# Designing a minibinder for a helix-turn-helix transcriptional regulator

The target is a helix-turn-helix transcriptional regulator from Eubacteriales.

Target sequence: MKYLHRLARNIKSLRAIHALTQEDLSLNTEISLSVLRELEHGRGNPTLSTLERLADGLDVDLSSLLAENCKLHIMDVYLPLFKQLNGFQSLSPENQAAAIQSFSDFIKIVFKTQQH

Starting binder: GSSSEEEEEEEERLKREGEEIIEEFMELYQEAQRVDRAGEDPSPDLIARSRAFLRRIVAYFAARSGDPKELRQFEILLDLIIN

Backbone model:
């Protein structure tokens, strides 16, 4: 139950990052569209093989797919940008992490992602 | 030499642009935090300024990055957030 909700949220987020529709992901993973739709609603009972196909299609480790928080992939997108801001590199590691979190929070507040 | 001077001037210009981006972010984030704490929706003006800011970051990153995969991922994320 808890992991199905995590899986649903993580599939939606990772699919959005890769600009994939549910149909695109279905084709890329060879997982049926009906199964993907159920998983994104927090339902279903996916096999380990299904989870591995999802992880491959979303370019993540299986552990990331089941993690409580997929912030690591958001960091991969933001980190190259932040490294090119000269002021960022002079920040302590703690302040670097805080800066990235602040950017993520800013986006969430202003644009209120389509799926909240 | 002379090529070192041109590289130094370009580096200072890019550093200054990066500092301006950080300042603009801090102003927008501060306003966003105030709206969030008040339980209000962000104003159309805040949204428009924030969208313009994100396009500015994409342009800045494109000018500096040699890796089109990283740029494409960022542009995709922005499109999904903004649209």
């Amino acid at each position: 139950m808890k992991y199905l909700h995590r899986l649903a949220r993580n599939i939606k987020s990772l699919r959005a990052i890769h600009a994939l529709t549910q149909e695109d992901l279905s084709l890329n993973t060879e997982i049926s569209l009906s199964v993907l739709r159920e998983l994104e609603h927090g339902r279903g009972n996916p096999t380990l093989s299904t989870l591995e196909r999802l992880a491959d299609g979303l370019d993540v480790d299986l552990s990331s797919l089941l993690a409580e928080n997929c912030k690591l992939h958001i960091m991969d997108v933001y980190l190259p940008l932040f490294k090119q801001l000269n002021g960022f590199q002079s920040l302590s590691p703690e302040n670097q992490a805080a800066a990235i979190q602040s950017f993520s929070d800013f986006i969430k507040i202003v644009f209120k992602t389509q799926q909240h | 030499g002379s090529s070192s001077e041109e590289e130094e001037e370009e580096e200072e210009r890019l550093k200054r642009e990066g500092e301006e981006i950080i300042e603009e972010f801090m102003e927008l984030y501060q306003e966003a935090q105030r709206v969030d704490r008040a339980g209000e929706d962000p104003s159309p003006d805040l949204i428009a300024r924030s969208r313009a800011f994100l396009r500015r970051i994409v342009a800045y990153f494109a000018a500096r990055s040699g890796d089109p995969k990283e740029l494409r991922q960022f542009e995709i994320l922005l499109d999904l957030i903004i649209n």

All structures and binding effects here are computed rather than measured, so they may be mistaken.

## The binder's chain ends

What does p.Asn83Ala do at the binder's C-terminus?

Result: The ranking is about the same. Asn83 makes a backbone hydrogen bond to target Gln114, whereas alanine finds no lasting partner. Binder Ile76 meanwhile gains contact with target Ala16. The terminal bond appears dispensable, and the starting design remains the incumbent, the best so far.

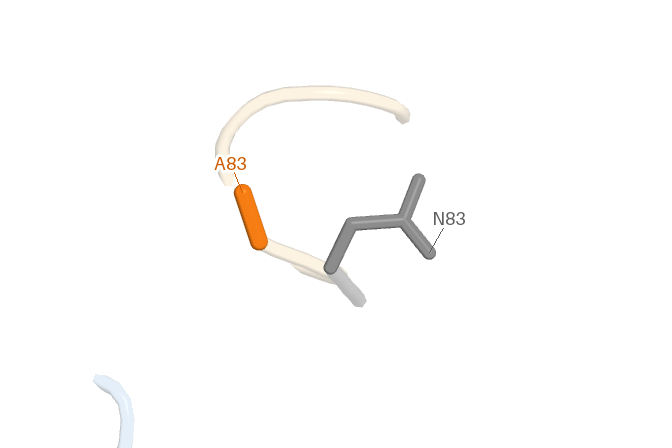
The site of p.Asn83Ala, with the old side chain gray and the new orange; target residues, blue in other close-ups, are too distant to draw. Dashes in these pictures mark polar contacts in a single prediction; some don't hold up in repeat predictions, and the text doesn't count them.

And p.Gly1Ser, at the opposite end?

Result: The modelled interaction is essentially unchanged. Neither glycine nor serine keeps in touch with the target, and the mutation is set aside.

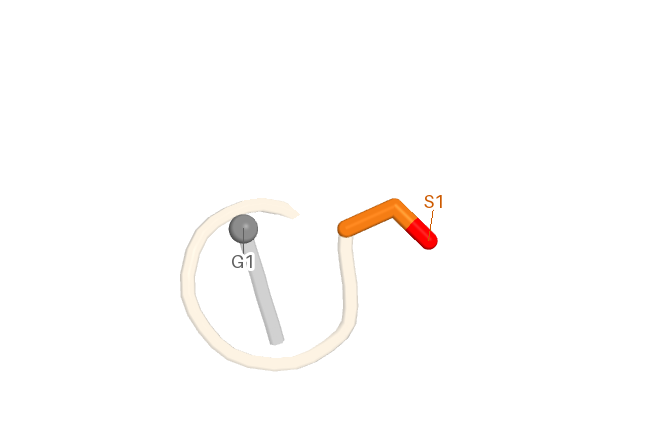
The site of p.Gly1Ser, with no target residue near enough to show.

## Along the binder's helices

How does the combination of p.Ile22His, p.Tyr60Leu, p.Arg64Tyr and p.Glu70Arg fare?

Result: It ranks worse. In the incumbent, Ile22 on helix 1 and Tyr60 on helix 2 rest against target Leu85, and Tyr60 hydrogen-bonds to the backbone of target Gln84. Binder Arg64 only grazes that glutamine, and Glu70 has no stable contact. Leucine lacks tyrosine's hydroxyl, which may matter, but the variant cannot be placed reliably on the target.

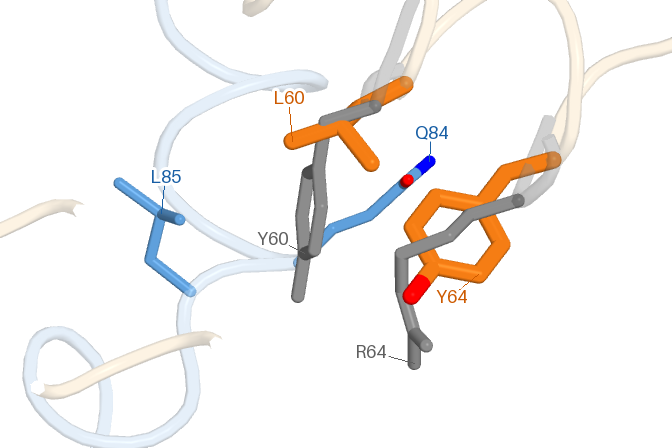
Mutations p.Tyr60Leu and p.Arg64Tyr, overlaid on the incumbent's pose beside target Gln84 and Leu85.

What if p.Ile22His comes with p.Ser50Leu, p.Tyr60Gln and p.Arg64His?

Result: The modelled interaction gets weaker. Binder positions 22 and 60 become more polar beside target Leu85, while little Ser50, lying against target Phe106 and Phe111, grows. Poorer hydrophobic contact and crowding are both plausible, though no dependable pose is available to separate them.

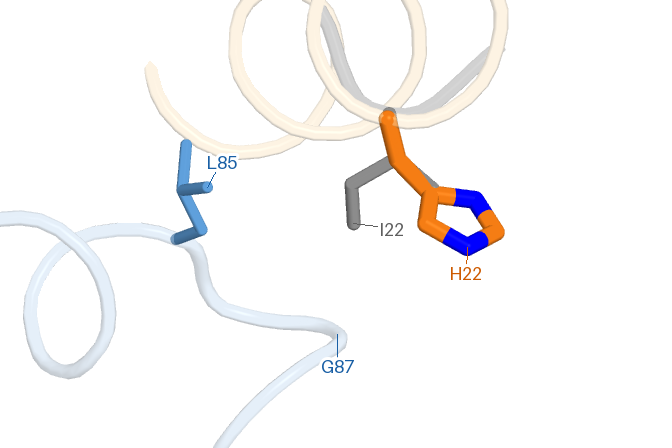
Mutation p.Ile22His, superimposed on the incumbent's pose near target Leu85 and Gly87.

What comes of p.Asp41Trp, p.Glu70Leu and p.Ile76Met?

Result: The design roughly ties with the incumbent, which stays. At binder loop position 41, a salt bridge to target Lys112 gives way to tryptophan packing. On helix 3, Leu70 newly reaches target Leu81, and Met76 touches target Ala16 as well as Ala19. The added hydrophobic contact may merely offset the lost charge pair.

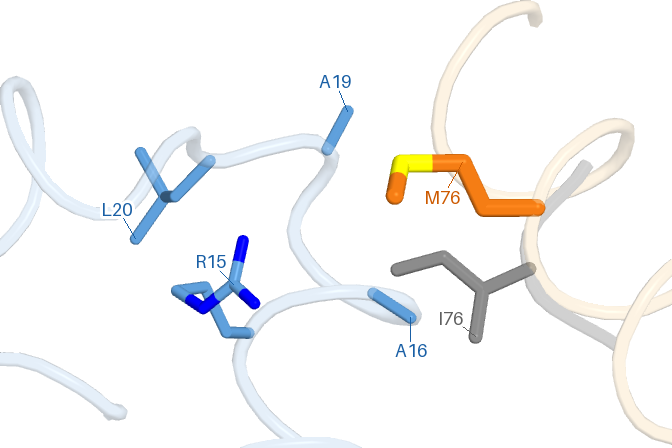
Mutation p.Ile76Met among target Arg15, Ala16, Ala19 and Leu20.

Do p.Glu11Pro, p.Ile22Thr and p.Glu70Pro move the ranking?

Result: Hardly at all, and none is kept. Binder position 11 loses a faint contact with target Asn86, Thr22 only brushes target Leu85, and position 70 stays unengaged. Prolines usually strain helices, but new contacts from binder Phe53 to target Phe106 and binder Phe61 to target Leu85 may compensate.

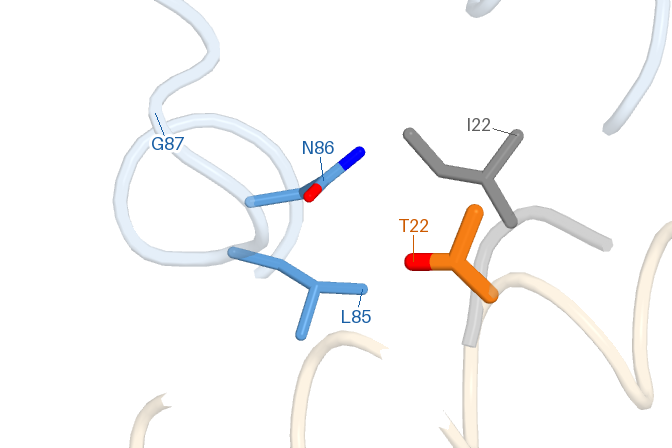
Mutation p.Ile22Thr beside target Leu85, Asn86 and Gly87.

What happens with p.Leu28Ile, p.Asp36Asn, p.Ile47Met and p.Leu54Arg?

Result: This variant ranks far worse. Its placement is uncertain, leaving only the old contacts as clues. Binder Leu28 meets target Phe106, Asp36 meets target Ile109, and Ile47 skims target Val110 and Phe111. Binder Leu54 nestles among target Phe103, Ile107 and Phe111. Burying arginine's charge there is a likely cost, although this step does not isolate it.

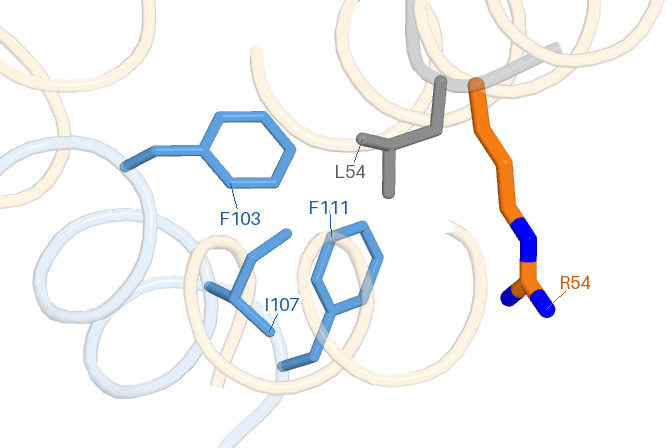
Mutation p.Leu54Arg, overlaid on the incumbent's pose with target Phe103, Ile107 and Phe111.

How about p.Ala32Ile, p.Ser50Thr, p.Tyr60Phe and p.Asn83Glu?

Result: A weaker modelled interaction follows. Branched side chains replace binder Ala32, against target Ile109, and Ser50, against target Phe106 and Phe111. Position 60 loses its hydroxyl, and the terminus near target Gln114 gains a charge. Any of these could contribute, and the new contacts cannot be resolved.

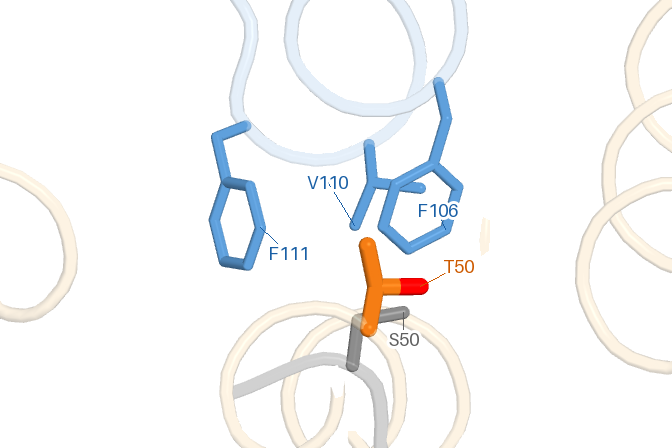
Mutation p.Ser50Thr, laid over the incumbent's pose near target Phe106, Val110 and Phe111.

Where do p.Phe25Val, p.Phe61Trp, p.Arg64Gln and p.Leu77Ala leave the design?

Result: About level, so the incumbent stands. Val25 retains target Phe103 and Phe106 while exchanging Ser102 for Phe82. Trp61 holds target Leu81 but loses Pro80 and Gln84, Gln64 has no steady partner, and Ala77 trades target Val77 and Tyr78 for Ile17. Binder Ile22 picks up target Phe82 and Phe88, suggesting that repacking absorbs the losses.

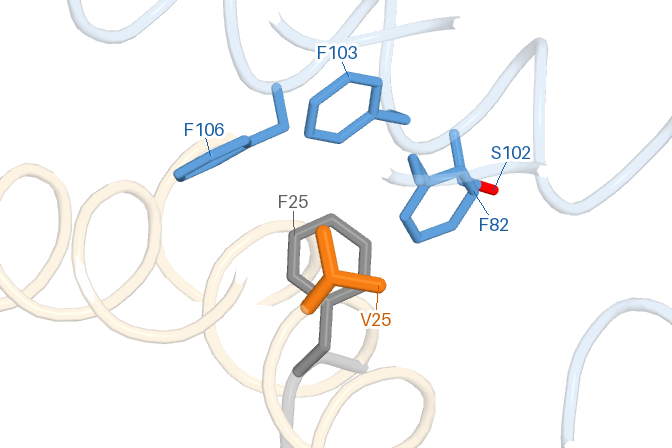
Mutation p.Phe25Val with target Phe82, Ser102, Phe103 and Phe106.

What does p.Phe74Val do by itself on helix 3?

Result: It ranks better and becomes the incumbent. Phe74 leans on target Val77 and Leu81, yet valine has no persistent contact. The pose shifts, bringing binder Phe25 against target Phe82, binder Phe53 against target Phe106, and binder Phe61 against target Leu85. Removing the bulky ring may let the other helices settle more favorably.

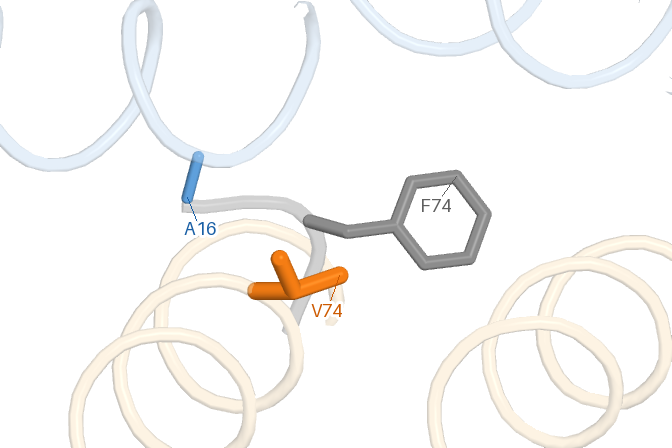
Mutation p.Phe74Val near target Ala16, with the old binder overlaid on the new pose.

## Around the target's aromatic residues

With Val74 carried forward, what follows from p.Asp36Trp, p.Leu54Trp and p.Phe61Val?

Result: The modelled interaction gets much weaker. The incumbent's Leu54 now sits among target Tyr78, Ile107 and Phe111, where tryptophan may be too large. Position 36 also adds bulk beside target Ile109, while position 61 loses the ring covering target Leu81, Gln84 and Leu85. Without a trustworthy pose, the cause stays open.

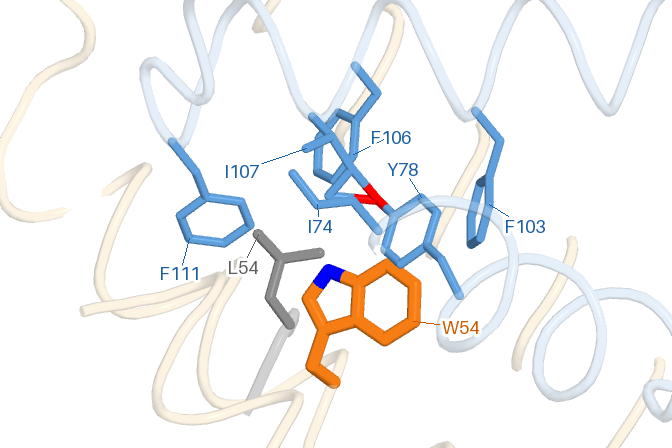
Mutation p.Leu54Trp amid target Ile74, Tyr78, Phe103, Phe106, Ile107 and Phe111.

How do p.Ile22Val, p.Glu40Arg and p.Ile47Glu compare?

Result: Together they rank worse. Ile22 contacts target Phe82, Leu85, Gly87 and Phe88, but the shorter valine merely grazes Leu85. Binder loop position 40 stays out of contact, and Glu47 brings a charge against target Phe111. Binder Ile82 also gains that ring, while Leu77 loses target Ser13. Thinner packing or the awkward charge could explain the decline.

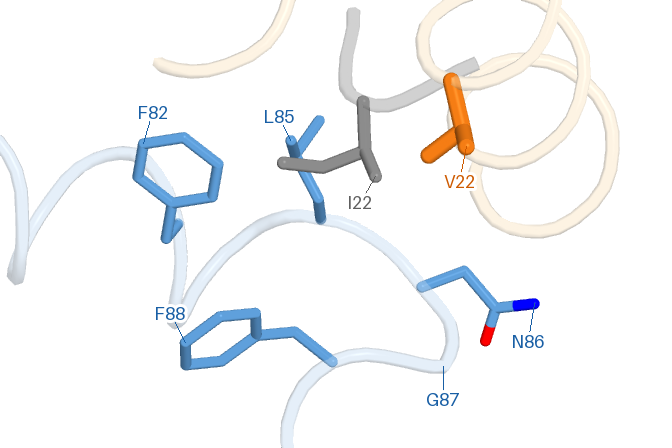
Mutation p.Ile22Val facing target Phe82, Leu85, Asn86, Gly87 and Phe88.

What is the effect of p.Ser50Tyr alone?

Result: The design ranks far worse. Serine fits against target Phe106 and Phe111, whereas the tyrosine variant finds no convincing placement. An aromatic ring might seem a natural partner for phenylalanines, but there is probably no room. The earlier leucine and threonine variants fit that reading.

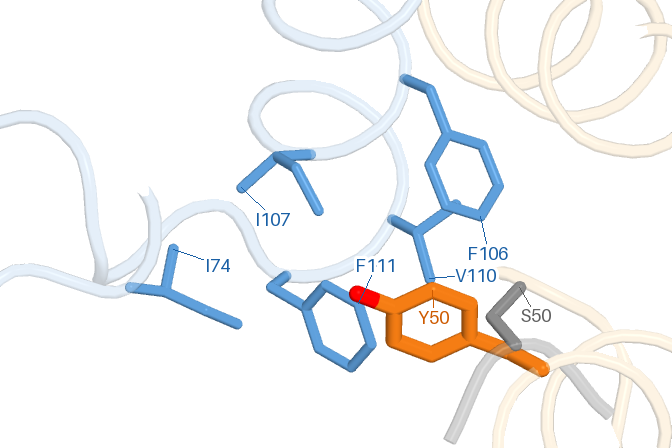
Mutation p.Ser50Tyr, overlaid on the incumbent's pose with target Ile74, Phe106, Ile107, Val110 and Phe111.

What does p.Leu77Ile change on helix 3?

Result: The modelled interaction weakens. Leucine touches target Ser13, Ile17 and Val77; isoleucine keeps Val77 but swaps the others for target Ile74, and binder Ile76 gains target Ala16. Since alanine is tolerated in an earlier combination, branching near the backbone may be the difficulty, though the contacts do not settle it.

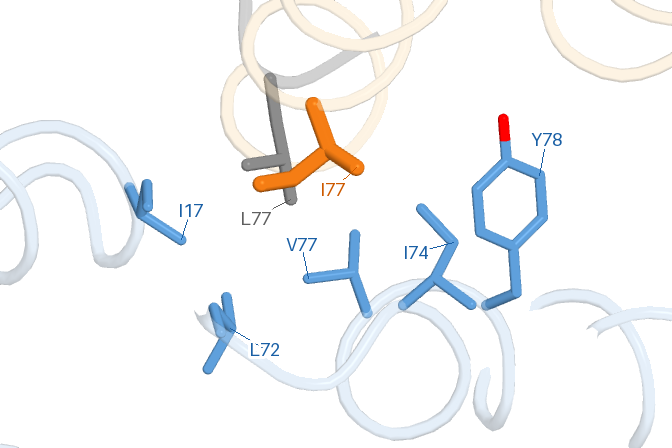
Mutation p.Leu77Ile beside target Ile17, Leu72, Ile74, Val77 and Tyr78.

And p.Leu28Arg, on helix 1?

Result: It ranks far below the incumbent. Leucine offers a nonpolar surface to target Phe106, and with arginine the binder has no well-defined position. A long, charged side chain probably suits this hydrophobic spot poorly.

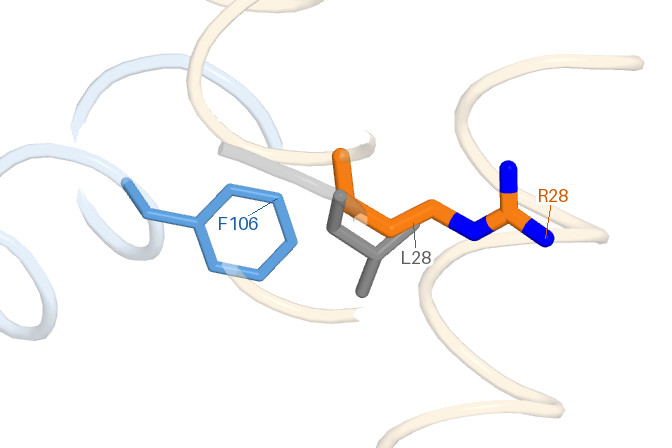
Mutation p.Leu28Arg next to target Phe106.

## The surface around target Leu81 and Leu85

What do p.Ile21Asp, p.Val58Ile, p.Phe61Arg and p.Gln73Glu do together?

Result: The modelled interaction gets stronger, and all four mutations carry forward. Arg61 retains target Leu81, leaves Gln84 and Leu85, and reaches target Ala19 while hydrogen-bonding to the backbone of Ala16. Arginine can pack with its stem and bond with its tip, which may suit this site.

Binder positions 21 and 58 keep their respective target partners, Leu85 and Tyr78. Position 73 releases target Ala16 as binder Glu70 meets it. Other contacts rearrange too, so no single mutation earns the credit.

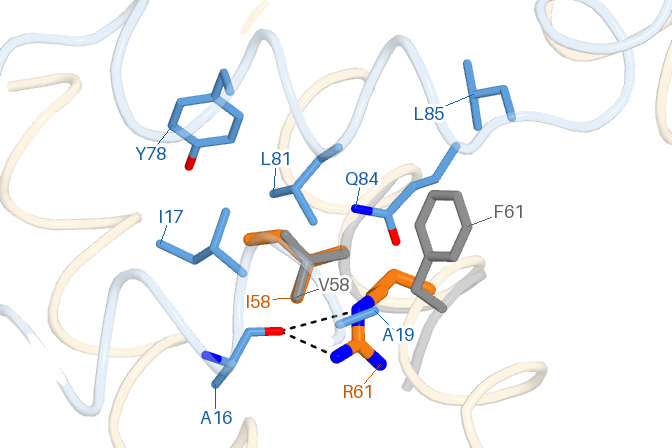
Mutations p.Phe61Arg and p.Val58Ile with target Ala16, Ile17, Ala19, Tyr78, Leu81, Gln84 and Leu85.

How does this incumbent respond to p.Gly1Ser, p.Ile22Leu and p.Ile57Leu?

Result: The variant ranks better, and all three are kept. Ser1 remains uninvolved. Leu22 holds target Gly87 and exchanges Phe88 for Phe82; Leu57 holds target Leu81 and Leu85 and exchanges Tyr78 for Phe82. Binder Phe53 joins them on that ring. Enclosing target Phe82 more fully is a plausible explanation, although neither leucine is tested alone.

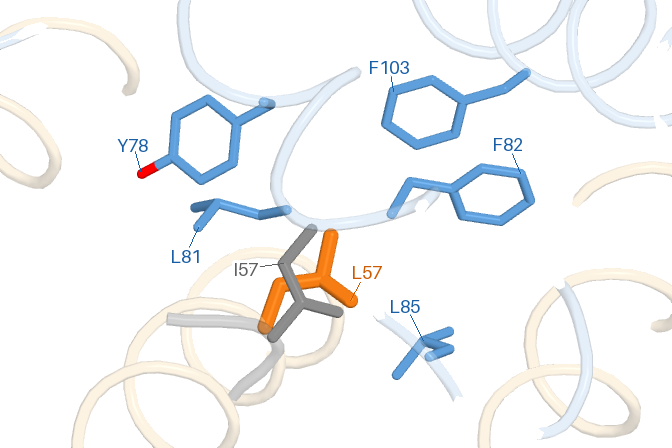
Mutation p.Ile57Leu among target Tyr78, Leu81, Phe82, Leu85 and Phe103.

## The whole interface

This incumbent is the overall best, ranking far better than the start. It carries p.Gly1Ser, p.Ile21Asp, p.Ile22Leu, p.Ile57Leu, p.Val58Ile, p.Phe61Arg, p.Gln73Glu and p.Phe74Val.

Final binder: SSSSEEEEEEEERLKREGEEDLEEFMELYQEAQRVDRAGEDPSPDLIARSRAFLRRLIAYRAARSGDPKELREVEILLDLIIN

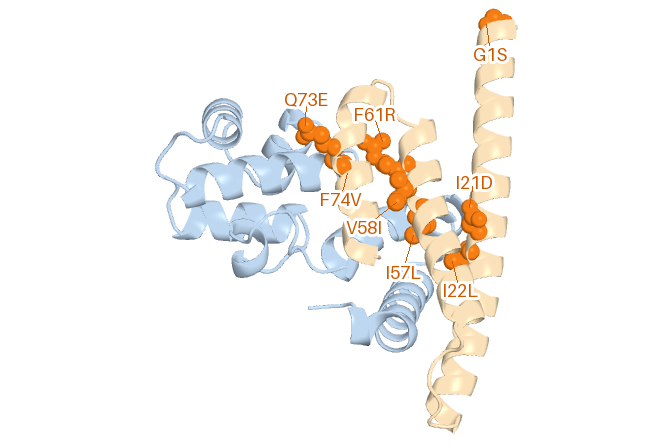
The final complex, with the target pale blue, the binder pale orange and side chains that differ from the start as orange spheres.

The predictions favor a closely fitted hydrophobic face over the target's aromatic residues. Binder Phe25, Leu28 and Tyr29 cover target Phe106, while binder Leu54 sits among target Tyr78, Phe103, Ile107 and Phe111. Binder Leu22, Phe25, Phe53 and Leu57 gather around target Phe82. On helix 3, valine is preferred to phenylalanine at position 74 and ends up against target Ser13 and Ile17, while binder Leu78, Ile81 and Ile82 cover the patch around target Ile74, Val77 and Tyr78.

Polar groups appear welcome where they find partners. Binder Tyr29 hydrogen-bonds to target Asp105, binder Tyr60 to target Asn86, and binder Arg61 to the backbone of target Ala16.

The predictions also favor keeping binder position 50 small and retaining leucine at 28, 54 and 77. The clearest things to avoid, each tested alone, are tyrosine at 50, arginine at 28 and, less severely, isoleucine at 77. Combined mutations add more tentative warnings against charge or extra bulk at 54 and against replacing Tyr60.